The target is a phage head-tail adaptor from Cellulosilyticum, a kind of protein that helps join a phage's capsid to its tail.

Target sequence: MRYIKFTLEQLVRVQDALGQWKESWEPIQDISVATSSKLYSTVTDDAVYRKYAPTGITMFKGFEKRGTYRILNNDITYEVQSFNTDSRITQLLLKEVVMSE

The starting design is a helical minibinder of 82 residues: SEAEREMRRFTEEMKRLLLEELEEAFAARDRARALVYVFGVRILLSTLEPEESRRIKREFLRFLERKDSPEARFLADILERN

This is the structural model for those sequences.
């Protein structure tokens, strides 16, 4: 999995007809992200492996510092756990959304 | 194939932007920013086939060698580690 087109969505709060706040994912646009799902591990006296979250890198620059995002396609959905805003290249820390919830 | 050409174009553009940002960080003497960009290079390299990863890694290592500084050597060590 080297280069995948994703739909970028932002979490927004909307108020329903009853006045209750609901969270909703708003589609923003399609973006291209190169992702890596490699498990980074270390072997130490106390630990054999440490799982690292999937990572991504993208040229998309529209991430707002306080925004909450996910990227998805037909095969997989990633929550964006963290990103940087100080580069023309955005690095993403990702978490796969498991459909068994 | 068309998908392979698109991936190569994407990879080359990412490489170009990362090199430009590294050069800007060195010119500004911004060590923290340079480190952020080197971590970006590691992510890019991890998405590539081994042969292409080694080729692009060498380009970044050559860039750092030309800077010829303790900071550049430190960053090169980070790139060389898995």
């Amino acid at each position: 999995m080297r280069y995948i087109k994703f739909t970028l969505e932002q979490l927004v709060r909307v108020q329903d007809a009853l006045g209750q706040w609901k969270e909703s994912w708003e589609p923003i646009q399609d973006i291209s992200v190169a992702t890596s799902s490699k498990l980074y591990s270390t072997v130490t006296d106390d630990a054999v492996y440490r799982k690292y979250a999937p990572t991504g890198i993208t040229m998309f620059k529209g991430f707002e510092k306080r925004g909450t995002y996910r990227i998805l396609n037909n095969d997989i959905t990633y929550e964006v756990q963290s990103f940087n805003t100080d580069s023309r290249i955005t690095q993403l820390l990702l978490k796969e959304v498991v459909m068994s919830e | 194939s068309e998908a392979e050409r698109e991936m190569r174009r994407f990879t080359e553009e990412m490489k170009r932007l990362l090199l430009e940002e590294l050069e800007e960080a060195f010119a500004a003497r911004d060590r923290a920013r340079a480190l952020v960009y080197v971590f970006g290079v590691r992510i890019l390299l991890s998405t590539l086939e081994p042969e292409e990863s080694r080729r692009i890694k060498r380009e970044f290592l050559r860039f750092l060698e030309r800077k010829d500084s303790p900071e550049a050597r430190f960053l090169a060590d980070i790139l060389e580690r898995n």

The site combines strands and loops. Target Ala34, Ile57, Met59 and Ile89 offer a nonpolar surface, bordered by the polar Arg2, Ser87, Arg88 and Gln91, and the binder lays its first two helices across it. All structures and effects on binding described here are computed, with outcomes taken from an interface score rather than from experiment. Each design modifies the baseline, the best sequence up to that point.

## Design 1: L18E and L48F

Binder Leu18, in the first helix, packs against target Ile89, while Leu48, in a loop, grazes target Arg2. With L18E and L48F together, the design scores far below the starting baseline. No reliable binding pose emerges. A carboxylate beside a nonpolar side chain is a plausible cause, although the bulkier phenylalanine may share the blame.

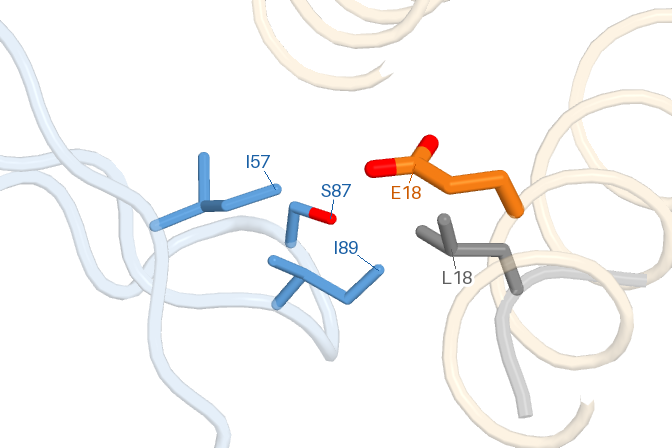
L18E near target Ile57, Ser87 and Ile89, with the old side chain in gray, the new one in orange and target residues in blue. These views use one predicted model apiece and draw its polar contacts as dashes; a bond that most other predictions lack is treated as absent in the text.

## Design 2: T47S

Binder Thr47, in the second helix, packs on target Ala34 and hydrogen-bonds through its backbone to target Arg2. T47S is computed to be favorable and becomes the baseline. Serine gives up the Ala34 packing but adds a hydrogen bond to Arg2. Binder Thr11 also bonds to Arg2, and binder Leu18 reaches target Ile57. Removing the methyl group may let the hydroxyl orient more freely.

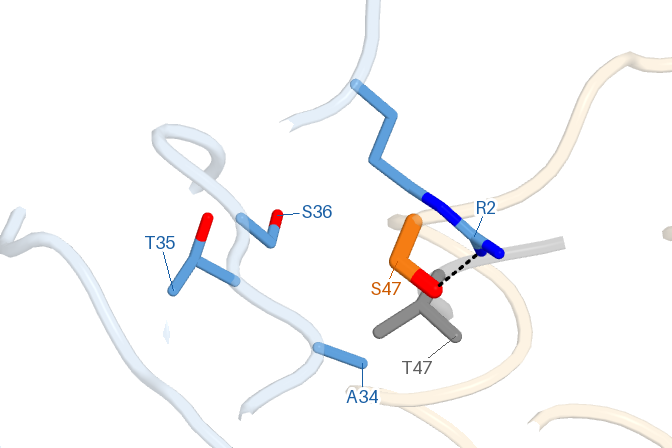
T47S beside target Arg2, Ala34, Thr35 and Ser36.

## Design 3: E21W and F39H

Binder Glu21 holds target Arg88 by a salt bridge, packing and a hydrogen bond to its backbone. Binder Phe39 only brushes target Ser41, Val43 and Gln91. Predicted affinity falls steeply with E21W and F39H, and the complex cannot be modelled with confidence. Tryptophan cannot supply the charge that pairs with Arg88, a likely cost, though the histidine's effect is not separable.

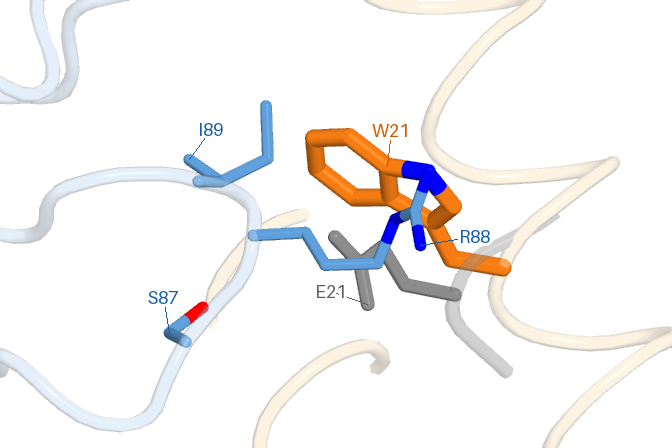
E21W with target Ser87, Arg88 and Ile89.

## Design 4: Y37P

Binder Tyr37 rests against target Ser87. Y37P is inferior to the baseline by the score. Proline makes no lasting contact with the target, and binder Glu21 loses its salt bridge to target Arg88. The replacement removes an aromatic surface and a backbone hydrogen-bond donor, so it may both reduce packing and distort the second helix.

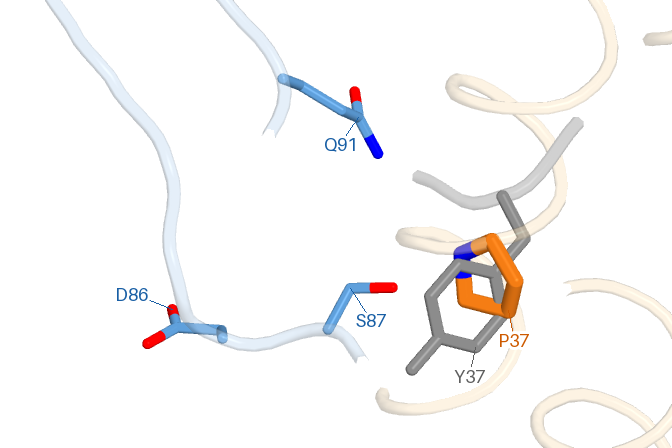
Y37P near target Asp86, Ser87 and Gln91.

## Design 5: Y37W and F39Q

Here binder Tyr37, on target Ser87, and the loosely engaged binder Phe39 change together. The design with Y37W and F39Q scores far above the baseline and takes its place. Trp37 spans target Ser87, Ile89 and Gln91, while Gln39 hydrogen-bonds to target Tyr49 and packs on it and Pro54.

The pose shifts, bringing binder Leu35 onto target Tyr49 and binder Val36 onto target Pro54, while the bond from binder Thr11 to target Arg2 disappears. A broader ring and a polar amide both seem suited to this mixed surface, but neither can be credited alone.

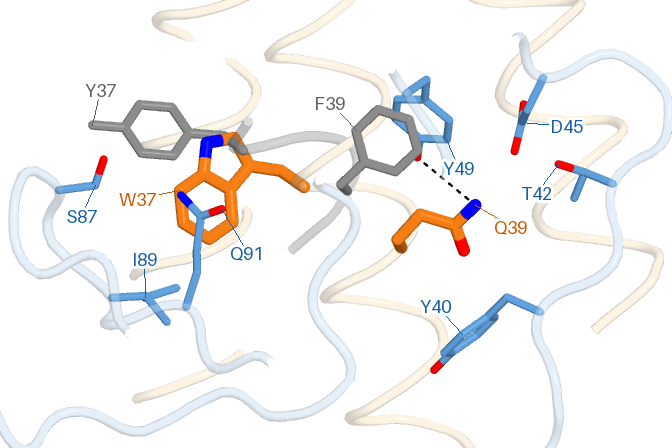
Y37W and F39Q among target Tyr40, Tyr49, Ser87, Ile89 and Gln91.

## Design 6: V36R

Binder Val36 now packs on target Pro54. V36R is computed to be strongly unfavorable. The pose moves, and Arg36 hydrogen-bonds through its backbone to target Gln91 instead. Binder Leu35 leaves target Tyr49, and binder Glu21 loses its salt bridge to target Arg88. A long, charged side chain probably fits poorly where compact valine meets the proline ring.

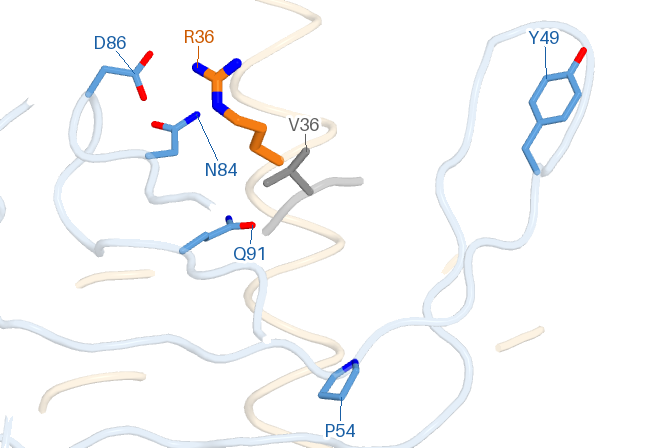
V36R with target Tyr49, Pro54, Asn84, Asp86 and Gln91.

## Design 7: V36R and W37Q

V36R is paired with W37Q, changing the binder's contact with target Pro54 and its cover over target Ser87, Ile89 and Gln91. Predicted affinity falls. Arg36 again makes a backbone bond to Gln91, and Gln37 only skims Ser87 and Gln91. Lost packing offers a reason, but the contacts do not explain why the penalty is milder than for V36R alone.

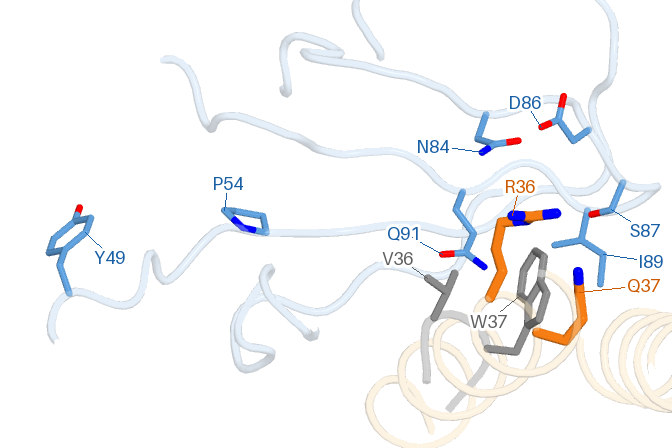
V36R and W37Q near target Pro54, Ser87, Ile89 and Gln91.

## Design 8: E49W

Binder Glu49 lies in a loop against target Met1. E49W scores about level with the baseline, which is retained. Tryptophan packs on the same methionine, suggesting a tolerant position at the rim. Binder Ser46 gains a hydrogen bond to the backbone of target Thr35, while binder Gln39 loses touch with target Tyr49.

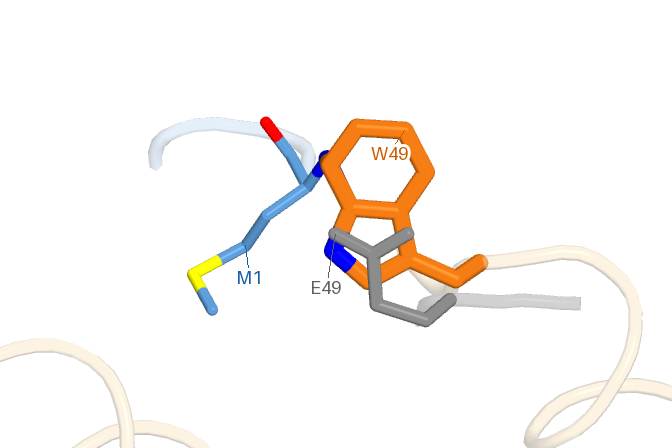
E49W beside target Met1.

## Design 9: W37Q and I78F

Binder Trp37 covers target Ser87, Ile89 and Gln91, whereas Ile78, in the fourth helix, hardly reaches target Asp45. The combination of W37Q and I78F scores below the baseline. Gln37 makes only glancing contact, Phe78 makes no persistent one, and in the shifted pose binder Leu17 and Glu20 stop packing on target Arg88. Loss of the indole is the more evident explanation, though Phe78 could disturb the binder's fold.

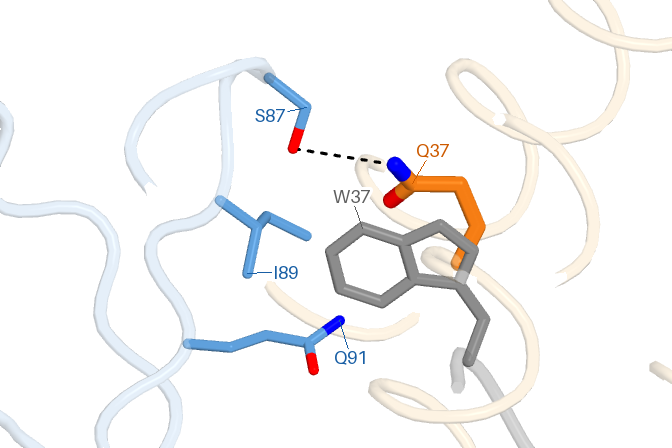
W37Q with target Ser87, Ile89 and Gln91.

## Design 10: Q39N and L44K

Binder Gln39 engages target Tyr49 and Pro54, and binder Leu44 lightly touches target Ala34 and Ile57. With Q39N and L44K, the design is far inferior by the score and has no dependable pose. Asparagine shortens the amide's reach, and lysine puts a charge near nonpolar residues. Either could contribute.

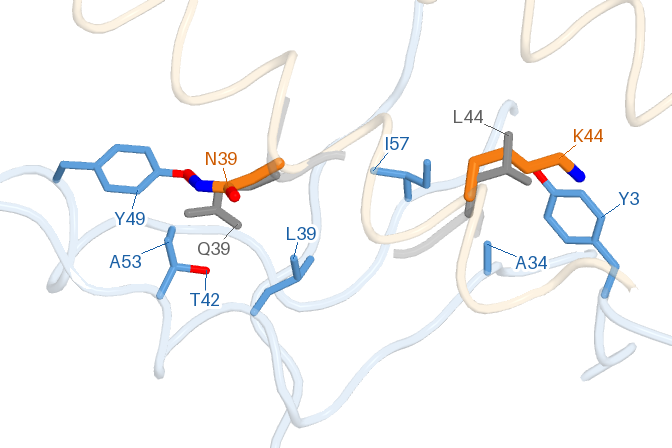
Q39N and L44K near target Ala34, Tyr49, Ala53 and Ile57.

## Design 11: M7R

Binder Met7, early in the first helix, packs on target Ile4. M7R leaves predicted affinity essentially unchanged and is not adopted. Arginine also packs on Ile4, presumably through the hydrocarbon part of its side chain. Binder Gln39 again parts from target Tyr49 without a net penalty, which suggests that this contact is not essential.

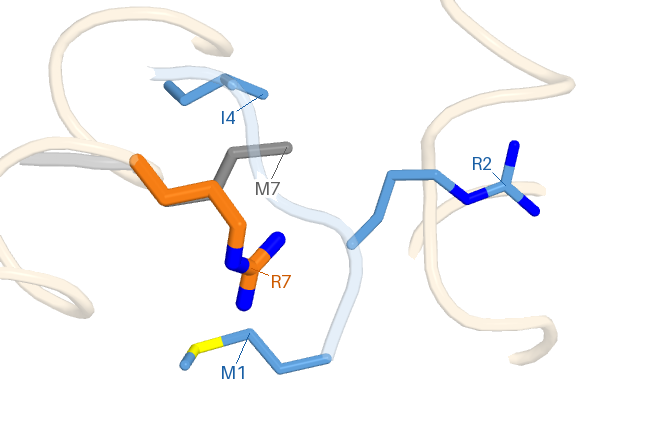
M7R with target Met1, Arg2 and Ile4.

## Design 12: G40N

Binder Gly40, in the second helix, makes faint contact with target Ile57. Predicted affinity drops sharply with G40N. Asparagine packs on Ile57 and hydrogen-bonds to target Gln91, but the pose shifts. Binder Phe10 leaves target Ile4, and binder Glu21 loses its packing and backbone bond with target Arg88. Glycine probably permits a close approach that the added side chain obstructs, so new local contacts come at the expense of the wider fit.

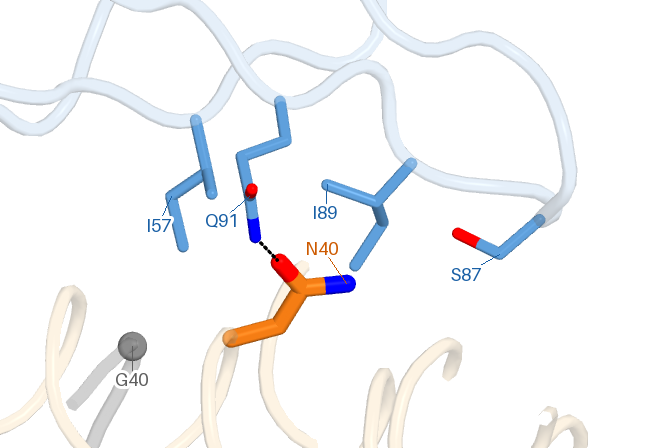
G40N among target Ile57, Ser87, Ile89 and Gln91.

## Design 13: F10L

Binder Phe10 lies across target Ile4, Ser32, Ala34 and Met59. F10L is computed to be unfavorable. Leucine retains Met59 and touches target Tyr3 but misses the rest, and binder Glu6 loses a salt bridge to target Lys5. Both side chains are hydrophobic, so the ring's breadth and flat shape are likely what matter.

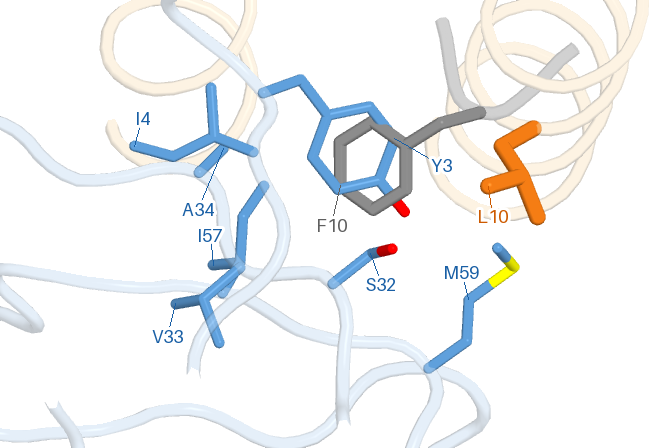
F10L with target Tyr3, Ile4, Ser32, Ala34 and Met59.

## Design 14: V36R and G40N

Binder Val36 and Gly40 sit a helical turn apart, facing target Pro54 and Ile57 respectively. Combining V36R and G40N gives a design that scores far below the baseline. Arg36 merely grazes target Asn84, Asp86 and Ser87, while Asn40 again meets target Ile57 and Gln91. Binder Glu21 loses its salt bridge to target Arg88. Each replacement is costly alone, and crowding along this helix face probably persists in the pair.

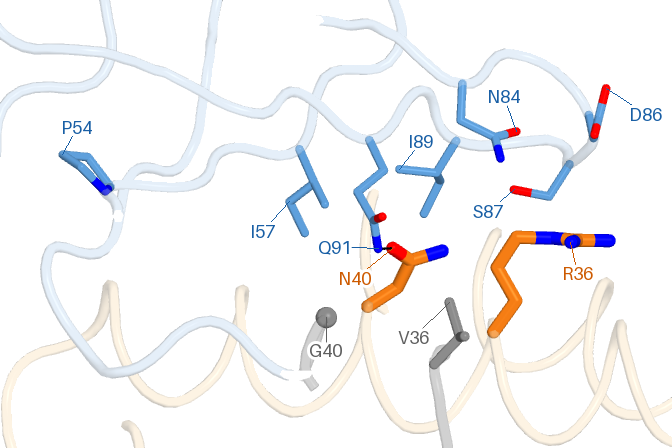
V36R and G40N near target Pro54, Ile57, Asp86, Ser87 and Gln91.

## Design 15: G40N and I78F

G40N is next joined by I78F, at binder positions that scarcely touch target Ile57 and Asp45 respectively. The pair is computed to be highly unfavorable. Asn40 repeats its contacts with target Ile57 and Gln91, Phe78 finds no stable partner, and the displaced binder loses packing on target Thr58 and Arg88. Since G40N alone carries a large penalty, it is probably sufficient to explain this one.

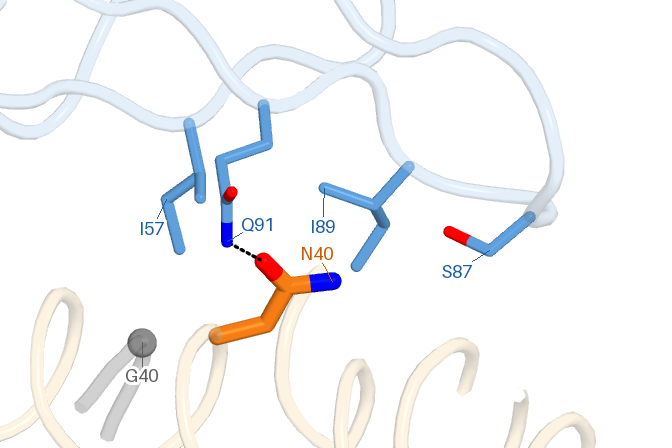
G40N beside target Ile57, Ser87, Ile89 and Gln91.

## Design 16: E21R

Binder Glu21 pairs with the charge of target Arg88, packs against it and bonds to its backbone. E21R scores below the baseline. Arg21 turns to target Ser87, packing there and bonding to its backbone, and binder Glu24 also loses its salt bridge to Arg88. A new salt bridge from binder Arg33 to target Asp86 does not make up the difference. Reversing the charge likely disrupts the acidic cluster around Arg88.

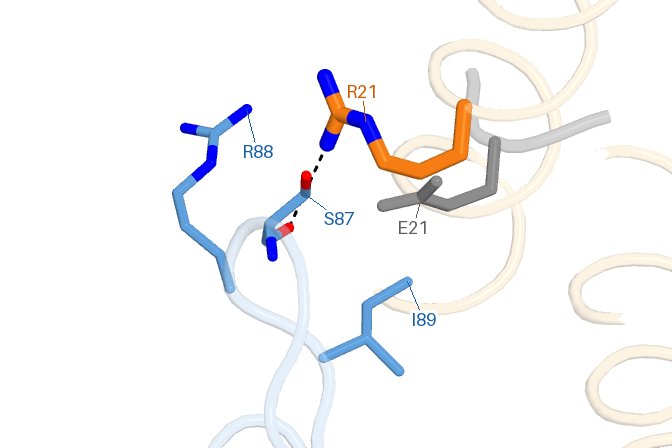
E21R with target Ser87, Arg88 and Ile89.

## What the target favors

The best design overall is design 5, which carries T47S, Y37W and F39Q. It scores far above the starting sequence, and its interface is predicted with confidence.

Final sequence: SEAEREMRRFTEEMKRLLLEELEEAFAARDRARALVWVQGVRILLSSLEPEESRRIKREFLRFLERKDSPEARFLADILERN

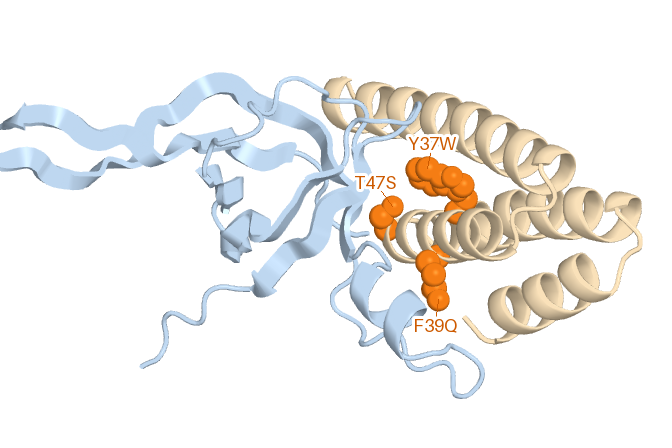
The final complex, with the target in pale blue, the binder in pale orange and side chains that differ from the start as orange spheres.

The predictions favor a nonpolar center with matched charges at its edge. On the binder's first helix, Phe10 supplies a broad ring over target Ile4, Ala34 and Met59, while Met14, Leu17 and Leu18 cover the patch around target Ile57, Met59 and Ile89. Binder Glu20, Glu21 and Glu24 surround target Arg88, and position 21 does better acidic than basic.

On the second helix, the predictions favor compact valine at 36, a large aromatic at 37 and glycine at 40, alongside Ile43, which packs widely on the target's strands but is never varied. Gln39 suits target Tyr49 and Pro54, although its separate contribution is uncertain. Serine is preferred to threonine at 47, even though its bonds to target Arg2 do not persist in the final model. Binder positions 7 and 49 tolerate the replacements tried.

The changes to avoid, by these predictions, are added bulk at binder positions 36 and 40, proline at 37, a smaller side chain at 10 and loss of the acid at 21. Charges at 18 or 44 are also suspect, though they appear only in pairs of replacements. A new hydrogen bond is unlikely to help if it displaces the helices from the rest of the site.